A leucine flanked by two glycines marks this site on the transcription-repair-coupling factor of Enterococcus sp. It lies in a strand, with hydrophobic helix residues nearby.

Target sequence: MEIDLGVDAYLPDTYVSDQRQKIEIYKRIRELESQEMLDELEDDLLDRFGEYPEEVAHLLTVGQLKMDGDRALLETMRKQQETVIFTLSKVGTKRYSVEQLFEALSETTLKAGLGVEKEKMVIRLTIPKTMSEAVWLLEIQRFVKALRQQKYLSV

Starting minibinder, 94 residues: SLEELARQVAELLEKYRDDLDIKEKGPPNTESLIEIAKFLAKYGGYPGIIHEAPYTDEDGEKGTLTVPFKDSPESKEFLEQLREIVAEIEKLEQ

Folding the sequences together gives this model.
Amino acid sequence: MEIDLGVDAYLPDTYVSDQRQKIEIYKRIRELESQEMLDELEDDLLDRFGEYPEEVAHLLTVGQLKMDGDRALLETMRKQQETVIFTLSKVGTKRYSVEQLFEALSETTLKAGLGVEKEKMVIRLTIPKTMSEAVWLLEIQRFVKALRQQKYLSV
Amino acid sequence: SLEELARQVAELLEKYRDDLDIKEKGPPNTESLIEIAKFLAKYGGYPGIIHEAPYTDEDGEKGTLTVPFKDSPESKEFLEQLREIVAEIEKLEQ
């Protein structure tokens, strides 16, 4: 899955100064496959380096979005101007009923657009200009998590 | 014919343009009208979601047709008629 949200998501030198430790942490984020692994990573960061700055919070959020998005069969997640654009794979487009898509969209307050391009579902969430980065990251987390859950809840 | 059914789709879109606030920049070509109809018949009718259908117009230029469905009799009438046309399209494609 490809993610490009245009947020500052990295390990600052002031938080992790050792380059070898940075490389290992980035590897753990890239290899995330479960919530348990993410929780363990967060706990390890807090134990070793203390409370993390915003850039690290974004890095963890992106890690979670990639993990949940892969399971929801998303191919891409991109922010362009005031819109976050989600593209489902062809397989993912066929896996969700219309009702499941609606239920997932109801979990966010963002205005939604729905389209199909080249047999792939494209979902557009519009971000209000007044909404902070922390708030809209949370909003898209809610949507992606809800989308993943709809596969398990439907008959 | 598929061309006749596409004209029916175009006429239906025009009939409900103002009631449903349907937006487009130029008339979609025949193939695009078929794809628009199938998309809206399958995914349309959910108030609060803007349905967006990409298309190619008669001049080869690309556009997006949008339908912000409302909880209204006009939306239901539009979808019922559209689904009838799509059923005929699907019979011809068999």
């Amino acid at each position: 899955m490809e993610i490009d949200l245009g947020v500052d998501a990295y390990l600052p030198d002031t938080y992790v100064s050792d380059q070898r430790q940075k490389i290992e942490i980035y590897k753990r984020i890239r290899e995330l496959e479960s919530q348990e692994m993410l929780d363990e990573l967060e706990d390890d960061l807090l134990d070793r380096f203390g409370e993390y700055p915003e850039e690290v919070a974004h890095l963890l959020t992106v890690g979670q979005l990639k993990m949940d998005g892969d399971r929801a069969l998303l191919e891409t997640m991109r922010k362009q101007q005031e819109t976050v654009i989600f593209t489902l794979s062809k397989v993912g487009t066929k896996r969700y009923s219309v009702e499941q898509l609606f239920e997932a969209l109801s979990e966010t307050t963002l205005k939604a657009g729905l389209g199909v391009e080249k047999e792939k579902m494209v979902i557009r969430l519009t971000i209000p200009k007044t909404m902070s980065e922390a708030v809209w990251l949370l909003e898209i987390q809610r949507f992606v998590k809800a989308l993943r859950q709809q596969k398990y809840l439907s008959v | 014919s598929l061309e006749e059914l596409a004209r029916q789709v175009a006429e239906l879109l025009e009939k409900y343009r103002d009631d449903l606030d349907i937006k487009e920049k130029g008339p979609p070509n025949t193939e695009s009208l078929i794809e628009i109809a199938k998309f809206l018949a399958k995914y349309g009718g959910y108030p609060g979601i803007i349905h967006e259908a990409p298309y190619t117009d008669e001049d080869g230029e690309k556009g997006t047709l949008t339908v912000p469905f409302k909880d209204s009799p006009e939306s239901k009438e539009f979808l019922e008629q559209l689904r009838e046309i799509v059923a005929e399209i699907e019979k011809l494609e068999q």

All structures and binding effects described here were predicted by computer, and none was measured in a laboratory. The starting design could not be placed on the target with confidence. Below, residues numbered under 90 belong to the binder, and higher numbers to the target.

## Round 1: Position 43

Arginine was put in place of Tyr43, in the binder's second helix, where no contacts could yet be assigned. The variant came out behind the starting design in the prediction. It too lacked a reliable placement, so contacts could not explain the difference, and tyrosine stayed.

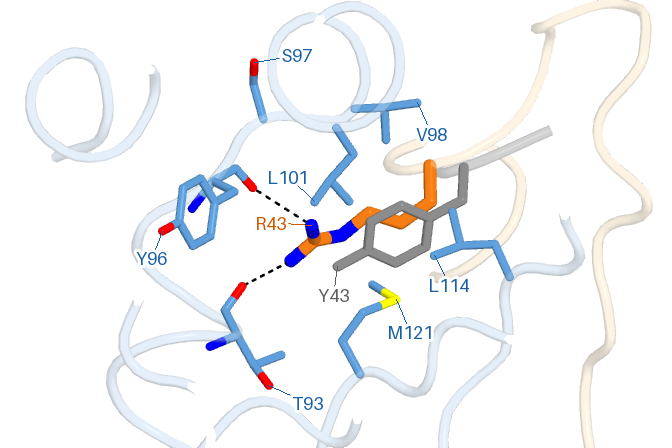
Arginine in place of Tyr43 near the target's Tyr96, Val98, Leu101 and Met121, with the old side chain gray, the new one orange and target residues blue. Throughout, dashed lines are the polar contacts of just the one model drawn; some don't hold up in repeat predictions, and the text doesn't count them.

## Round 2: Position 50

Methionine went in place of Ile50, in the binder's second strand, also without known contacts. The modelled interface improved, and this became the best design so far. The binder now docked confidently, with Met50 hydrogen-bonded backbone to backbone with the target's Ala112 and Leu114, as in paired strands. Those bonds do not involve the side chain, so they leave methionine's advantage over isoleucine unexplained.

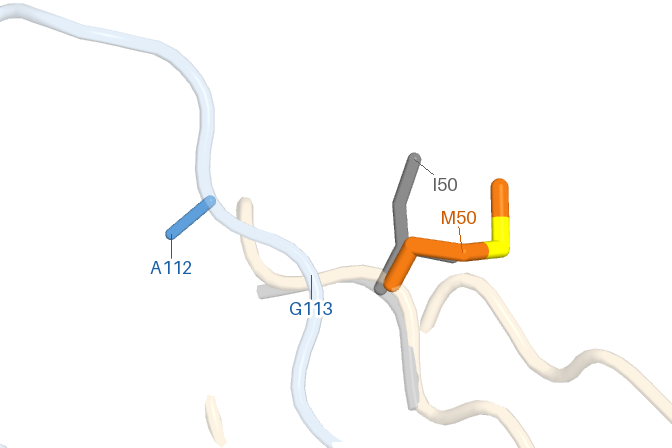
Methionine in place of Ile50, with the target's Ala112 and Gly113.

## Round 3: Position 42

Valine was tried in place of Lys42, a helix residue that only grazed the target's Val98. The design fell far behind in the prediction and was dropped. Its docking had become uncertain, more than so slight a contact would explain. Valine, branched close to the backbone, favors helices less than lysine does and may have unsettled this one.

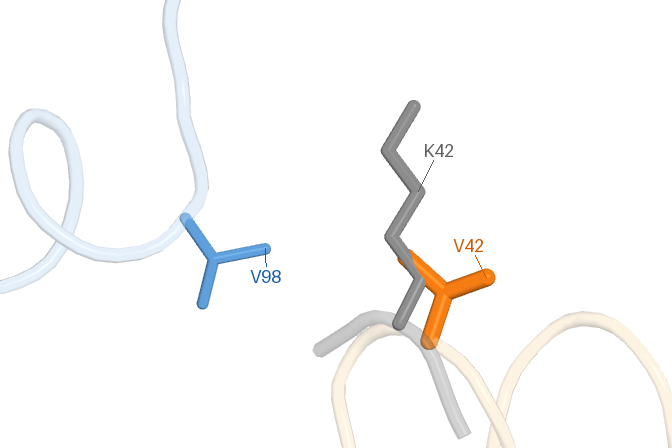
Valine in place of Lys42, with the target's Val98.

## Round 4: Positions 46 and 50

This round combined glutamate in place of Tyr46 with arginine in place of Met50. The tyrosine, in a loop, had rested against the target's Val98 and Phe102, while the methionine made the backbone bonds to Ala112 and Leu114. The modelled interface deteriorated sharply, and neither substitution was kept. No dependable binding arrangement remained. A carboxylate is a poor partner for hydrophobic side chains, but the arginine could equally have been responsible.

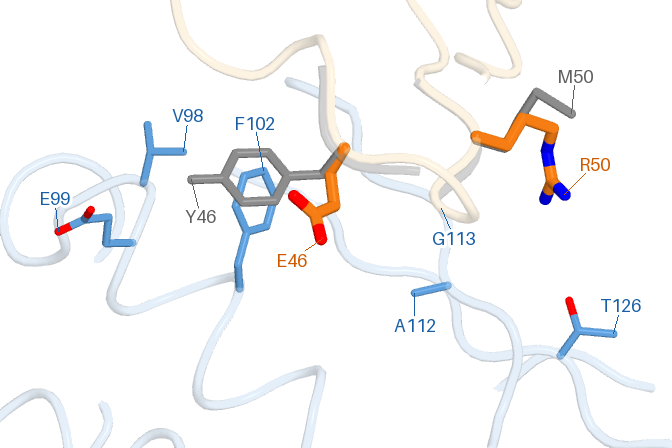
Glutamate in place of Tyr46 and arginine in place of Met50, with the target's Val98, Phe102, Ala112 and Gly113.

## Round 5: Position 43

Asparagine was put in place of Tyr43, which in the docked binder lay against the target's Val98, Leu101, Leu114, Val116 and Met121. The prediction put this variant far behind the best design so far. The binder lost its defined position, probably because a short polar amide could not cover the hydrophobic patch as the ring had. Tyrosine was retained.

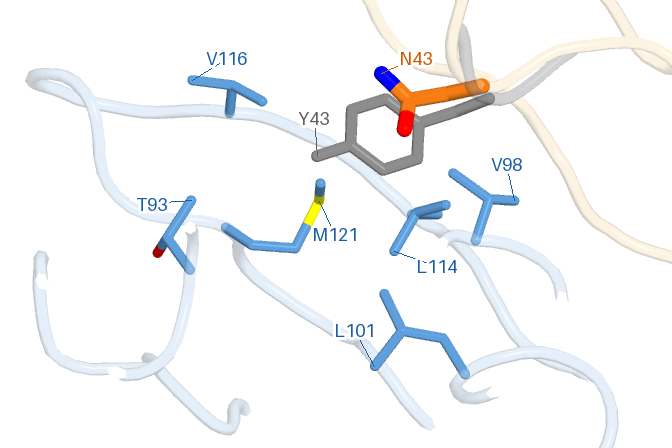
Asparagine in place of Tyr43, with the target's Val98, Leu101, Leu114, Val116 and Met121.

## Round 6: Position 52

Leucine went in place of Glu52, a strand residue with a backbone bond to the target's Leu114 and a salt bridge to Arg124. The modelled interface was essentially unchanged in quality, so glutamate stayed. Leucine kept the backbone bond and exchanged the salt bridge for contact with Gly113 and Leu114. Either the gain offset the loss or the side chain mattered little here.

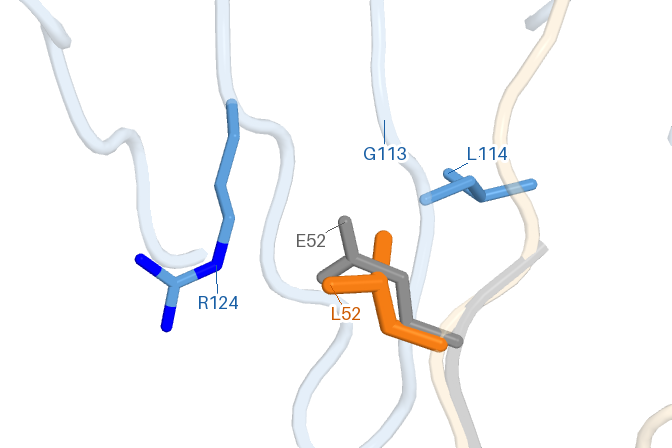
Leucine in place of Glu52, with the target's Gly113, Leu114 and Arg124.

## Round 7: Positions 49 and 50

Leucine in place of Ile49 was paired with arginine in place of Met50. The loop isoleucine had touched the target's Phe102, and the methionine was bonded to the backbone of Ala112 and Leu114. The pair came out far behind in the prediction and was discarded. The binder could no longer be placed reliably. Arginine was common to this round and round 4, which made it a suspect, though it was never tested alone.

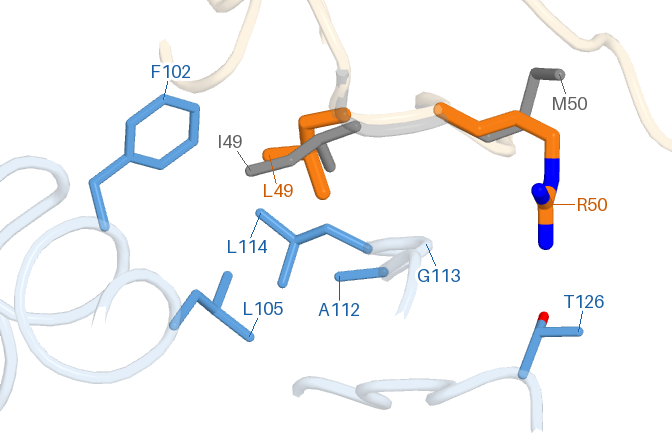
Leucine in place of Ile49 and arginine in place of Met50, with the target's Phe102, Ala112 and Leu114.

## Round 8: Positions 43 and 52

The substitutions were isoleucine in place of Tyr43, which covered the target's patch around Leu101 and Met121, and methionine in place of Glu52, which bonded to Leu114 and Arg124. A steep deterioration of the modelled interface followed, and both were set aside. The docking was again unresolved. Since position 52 had tolerated leucine, losing the tyrosine was the likelier cause, hinting that hydrophobicity alone was not enough at 43.

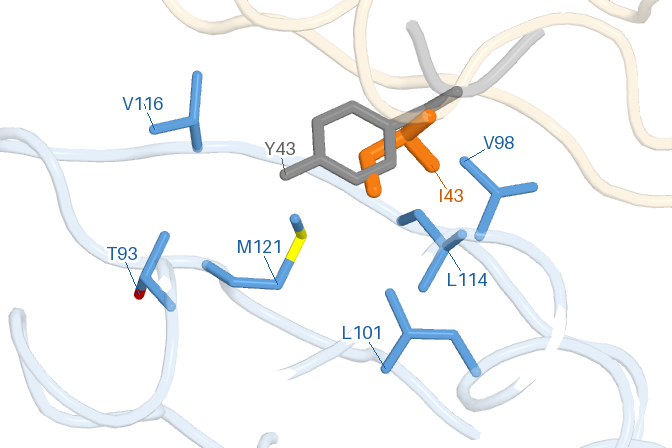
Isoleucine in place of Tyr43, with the target's Val98, Leu101, Leu114, Val116 and Met121.

## Round 9: Position 51

Tyrosine was put in place of His51, a strand residue in only light contact with the target's Phe102 and Leu114. This design came out ahead in the prediction and became the best so far. Tyr51 settled against Leu114, and further along the strand the binder's Pro54 gained contact with Glu117. The larger, more hydrophobic ring probably covered the leucine better and may have helped seat the strand.

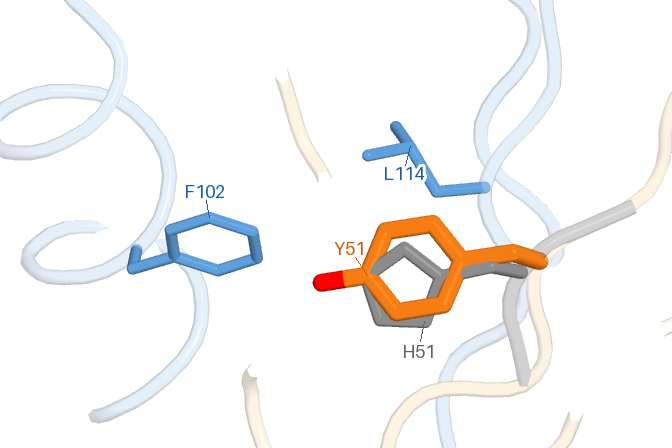
Tyrosine in place of His51, with the target's Phe102 and Leu114.

## Round 10: Position 49

Methionine was tried in place of Ile49, the loop residue against the target's Phe102. The prediction left the two designs about level, and isoleucine stayed. Met49 lay instead along Ala112, Gly113 and Leu114, while the binder's Tyr46 reached Leu105 and Pro54 lost Glu117. A flexible hydrophobic side chain apparently found a different but comparable fit.

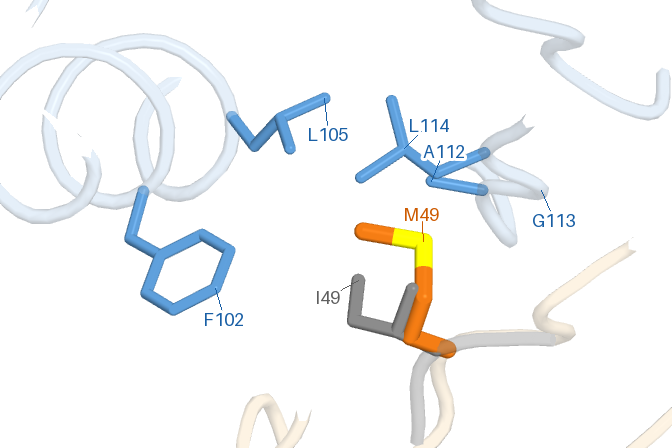
Methionine in place of Ile49, with the target's Phe102, Ala112, Gly113 and Leu114.

## Round 11: Position 49

Lysine went in place of Ile49, still in contact with the target's Phe102. The modelled interface deteriorated badly, and the substitution was dropped. No trustworthy docking survived. Lysine is close to methionine in length and flexibility, so the likely problem was its charge in hydrophobic surroundings.

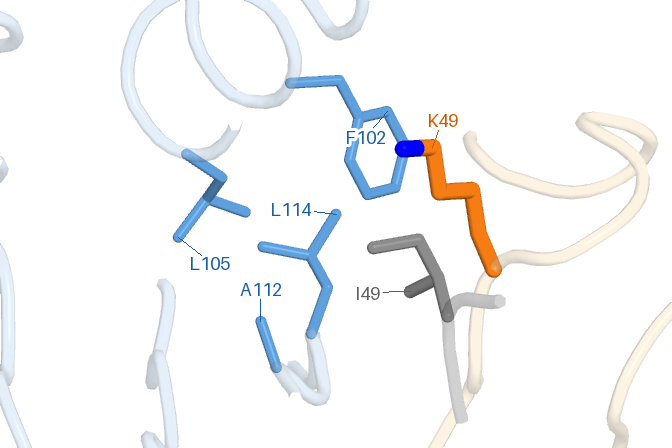
Lysine in place of Ile49, with the target's Phe102, Leu105, Ala112 and Leu114.

## Round 12: Positions 46 and 50

Phenylalanine in place of Tyr46 came with serine in place of Met50. The old residues had touched the target's Val98 and Phe102 and bonded to Ala112 and Leu114, respectively. In the prediction the variant came out behind, and it was not carried forward. Both new residues kept the same partners, so the contacts did not explain the decline, and neither substitution could be singled out.

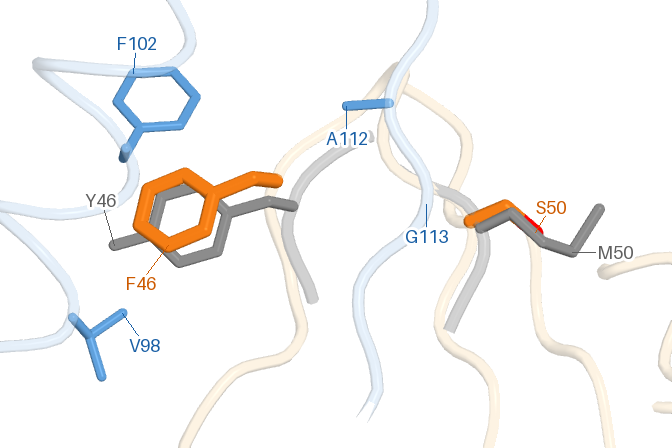
Phenylalanine in place of Tyr46 and serine in place of Met50, with the target's Val98, Phe102, Ala112 and Gly113.

## Round 13: Positions 39 and 51

This round put tyrosine in place of Phe39, a helix residue lying over the target's Gly115 and Val116, and methionine in place of Tyr51, which leaned on Leu114. The design finished far behind in the prediction, and both old residues stayed. The binder's placement became uncertain. An added hydroxyl may have fitted poorly against the target's strand, or losing the ring at 51 may have loosened its cover of the leucine.

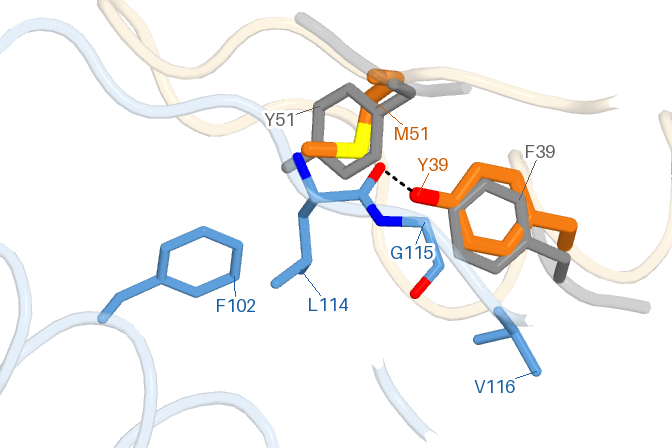
Tyrosine in place of Phe39 and methionine in place of Tyr51, with the target's Leu114, Gly115 and Val116.

## Round 14: Positions 53 and 54

Asparagine went in place of Ala53, which had no consistent target contact, and threonine in place of Pro54, which touched Glu117. Both lie in the binder's second strand. The modelled interface improved greatly, making this the best design so far.

Asn53 lay against Gly115 and hydrogen-bonded to the backbone of Val116, while Thr54 hydrogen-bonded to Glu117. The binder's Glu35 also gained contact with Val116 and Lys118, including a bond to the lysine's backbone. Tyr43 lost Leu114, and Glu52 lost its salt bridge to Arg124. The new polar groups probably extended the hydrogen bonding along the target's strand, and removing proline may have regularized the binder's own, but the two contributions were not separated.

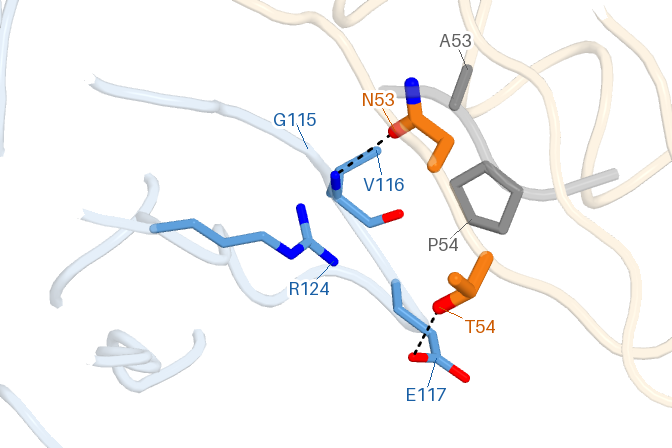
Asparagine in place of Ala53 and threonine in place of Pro54, with the target's Gly115, Val116 and Glu117.

## Round 15: Position 50

Glutamate was tried in place of Met50, whose backbone paired with the target's Ala112 and Leu114. The modelled interface held steady, and methionine was kept. Glu50 made the same bonds, suggesting that this position worked mainly through its main chain, although the earlier results with isoleucine implied that side chains were not all equivalent.

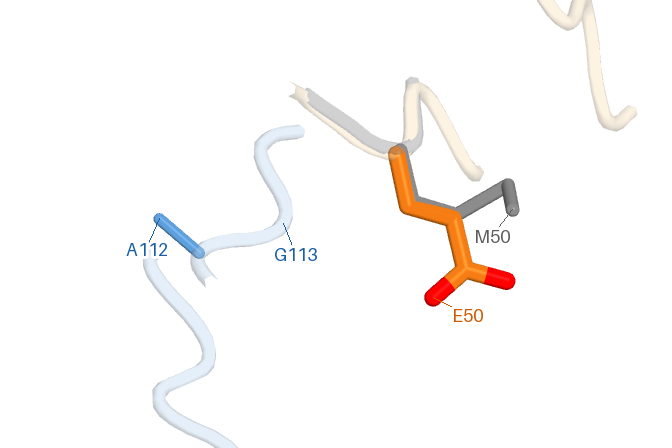
Glutamate in place of Met50, with the target's Ala112 and Gly113.

## Round 16: Positions 39 and 43

Tyrosine in place of Phe39 was combined with tryptophan in place of Tyr43. Phe39 had covered the target's Leu114, Gly115, Val116 and Met121. Tyr43 had touched Val98, Leu101 and Met121 and hydrogen-bonded to the backbone of Tyr96. The variant came out far behind in the prediction and was discarded.

Tyr39 gained bonds to the backbone of Leu114 and Gly115 but lost Met121. Trp43 added contact with Tyr96 and Ser97 but lost the hydrogen bond, and the binder's Lys42 left Val98. The bulkier rings may have disturbed a close fit, though neither was tested alone.

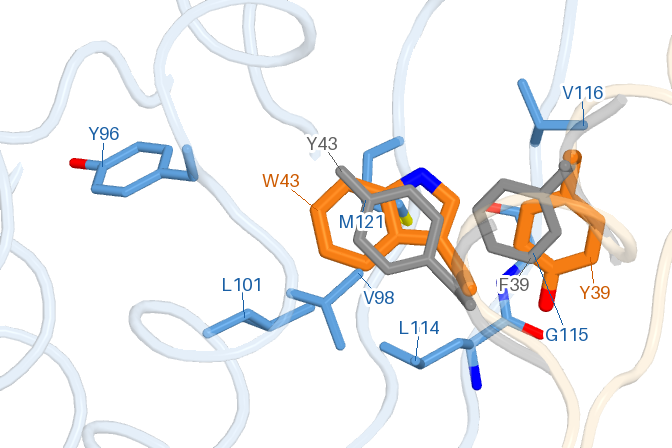
Tyrosine in place of Phe39 and tryptophan in place of Tyr43, with the target's Tyr96, Val98, Leu114, Gly115 and Met121.

## What the target wants

The best design overall came from round 14 and carried Met50, Tyr51, Asn53 and Thr54. It came out far ahead of the start in the prediction, with a confidently modelled interface.

Final sequence: SLEELARQVAELLEKYRDDLDIKEKGPPNTESLIEIAKFLAKYGGYPGIMYENTYTDEDGEKGTLTVPFKDSPESKEFLEQLREIVAEIEKLEQ

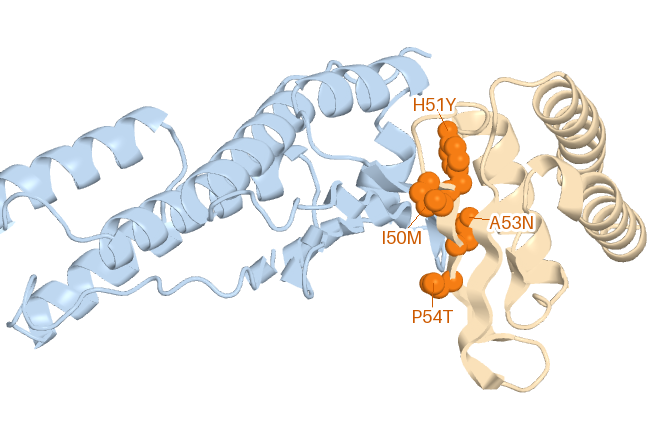
The whole final complex, with the target pale blue, the binder pale orange and side chains that differ from the start as orange spheres.

The predictions favored a binder strand running along the target from Ala112 to Glu117. Positions 50 and 52 supplied backbone bonds and allowed some variety: methionine or glutamate at 50, glutamate or leucine at 52. The salt bridge to Arg124 appeared dispensable. Tyrosine was preferred over histidine at 51, against Leu114. The polar pair Asn53 and Thr54 bonded to Val116 and Glu117, while the helix residue Glu35 reached the backbone of Lys118 and Glu119.

Beside that strand, the predictions favored hydrophobic cover: Phe39 over Leu114, Val116 and Met121, Tyr43 over Val98 and Leu101 with its bond to Tyr96, and Tyr46 against Phe102. Position 49 accepted isoleucine or methionine, and lysine was preferred over valine at 42.

They argued against lysine at 49 and against arginine or asparagine at 43. Tyrosine at 39, isoleucine or tryptophan at 43, glutamate at 46 and arginine at 50 appeared only in pairs that fell far behind, so the case for avoiding each is less certain.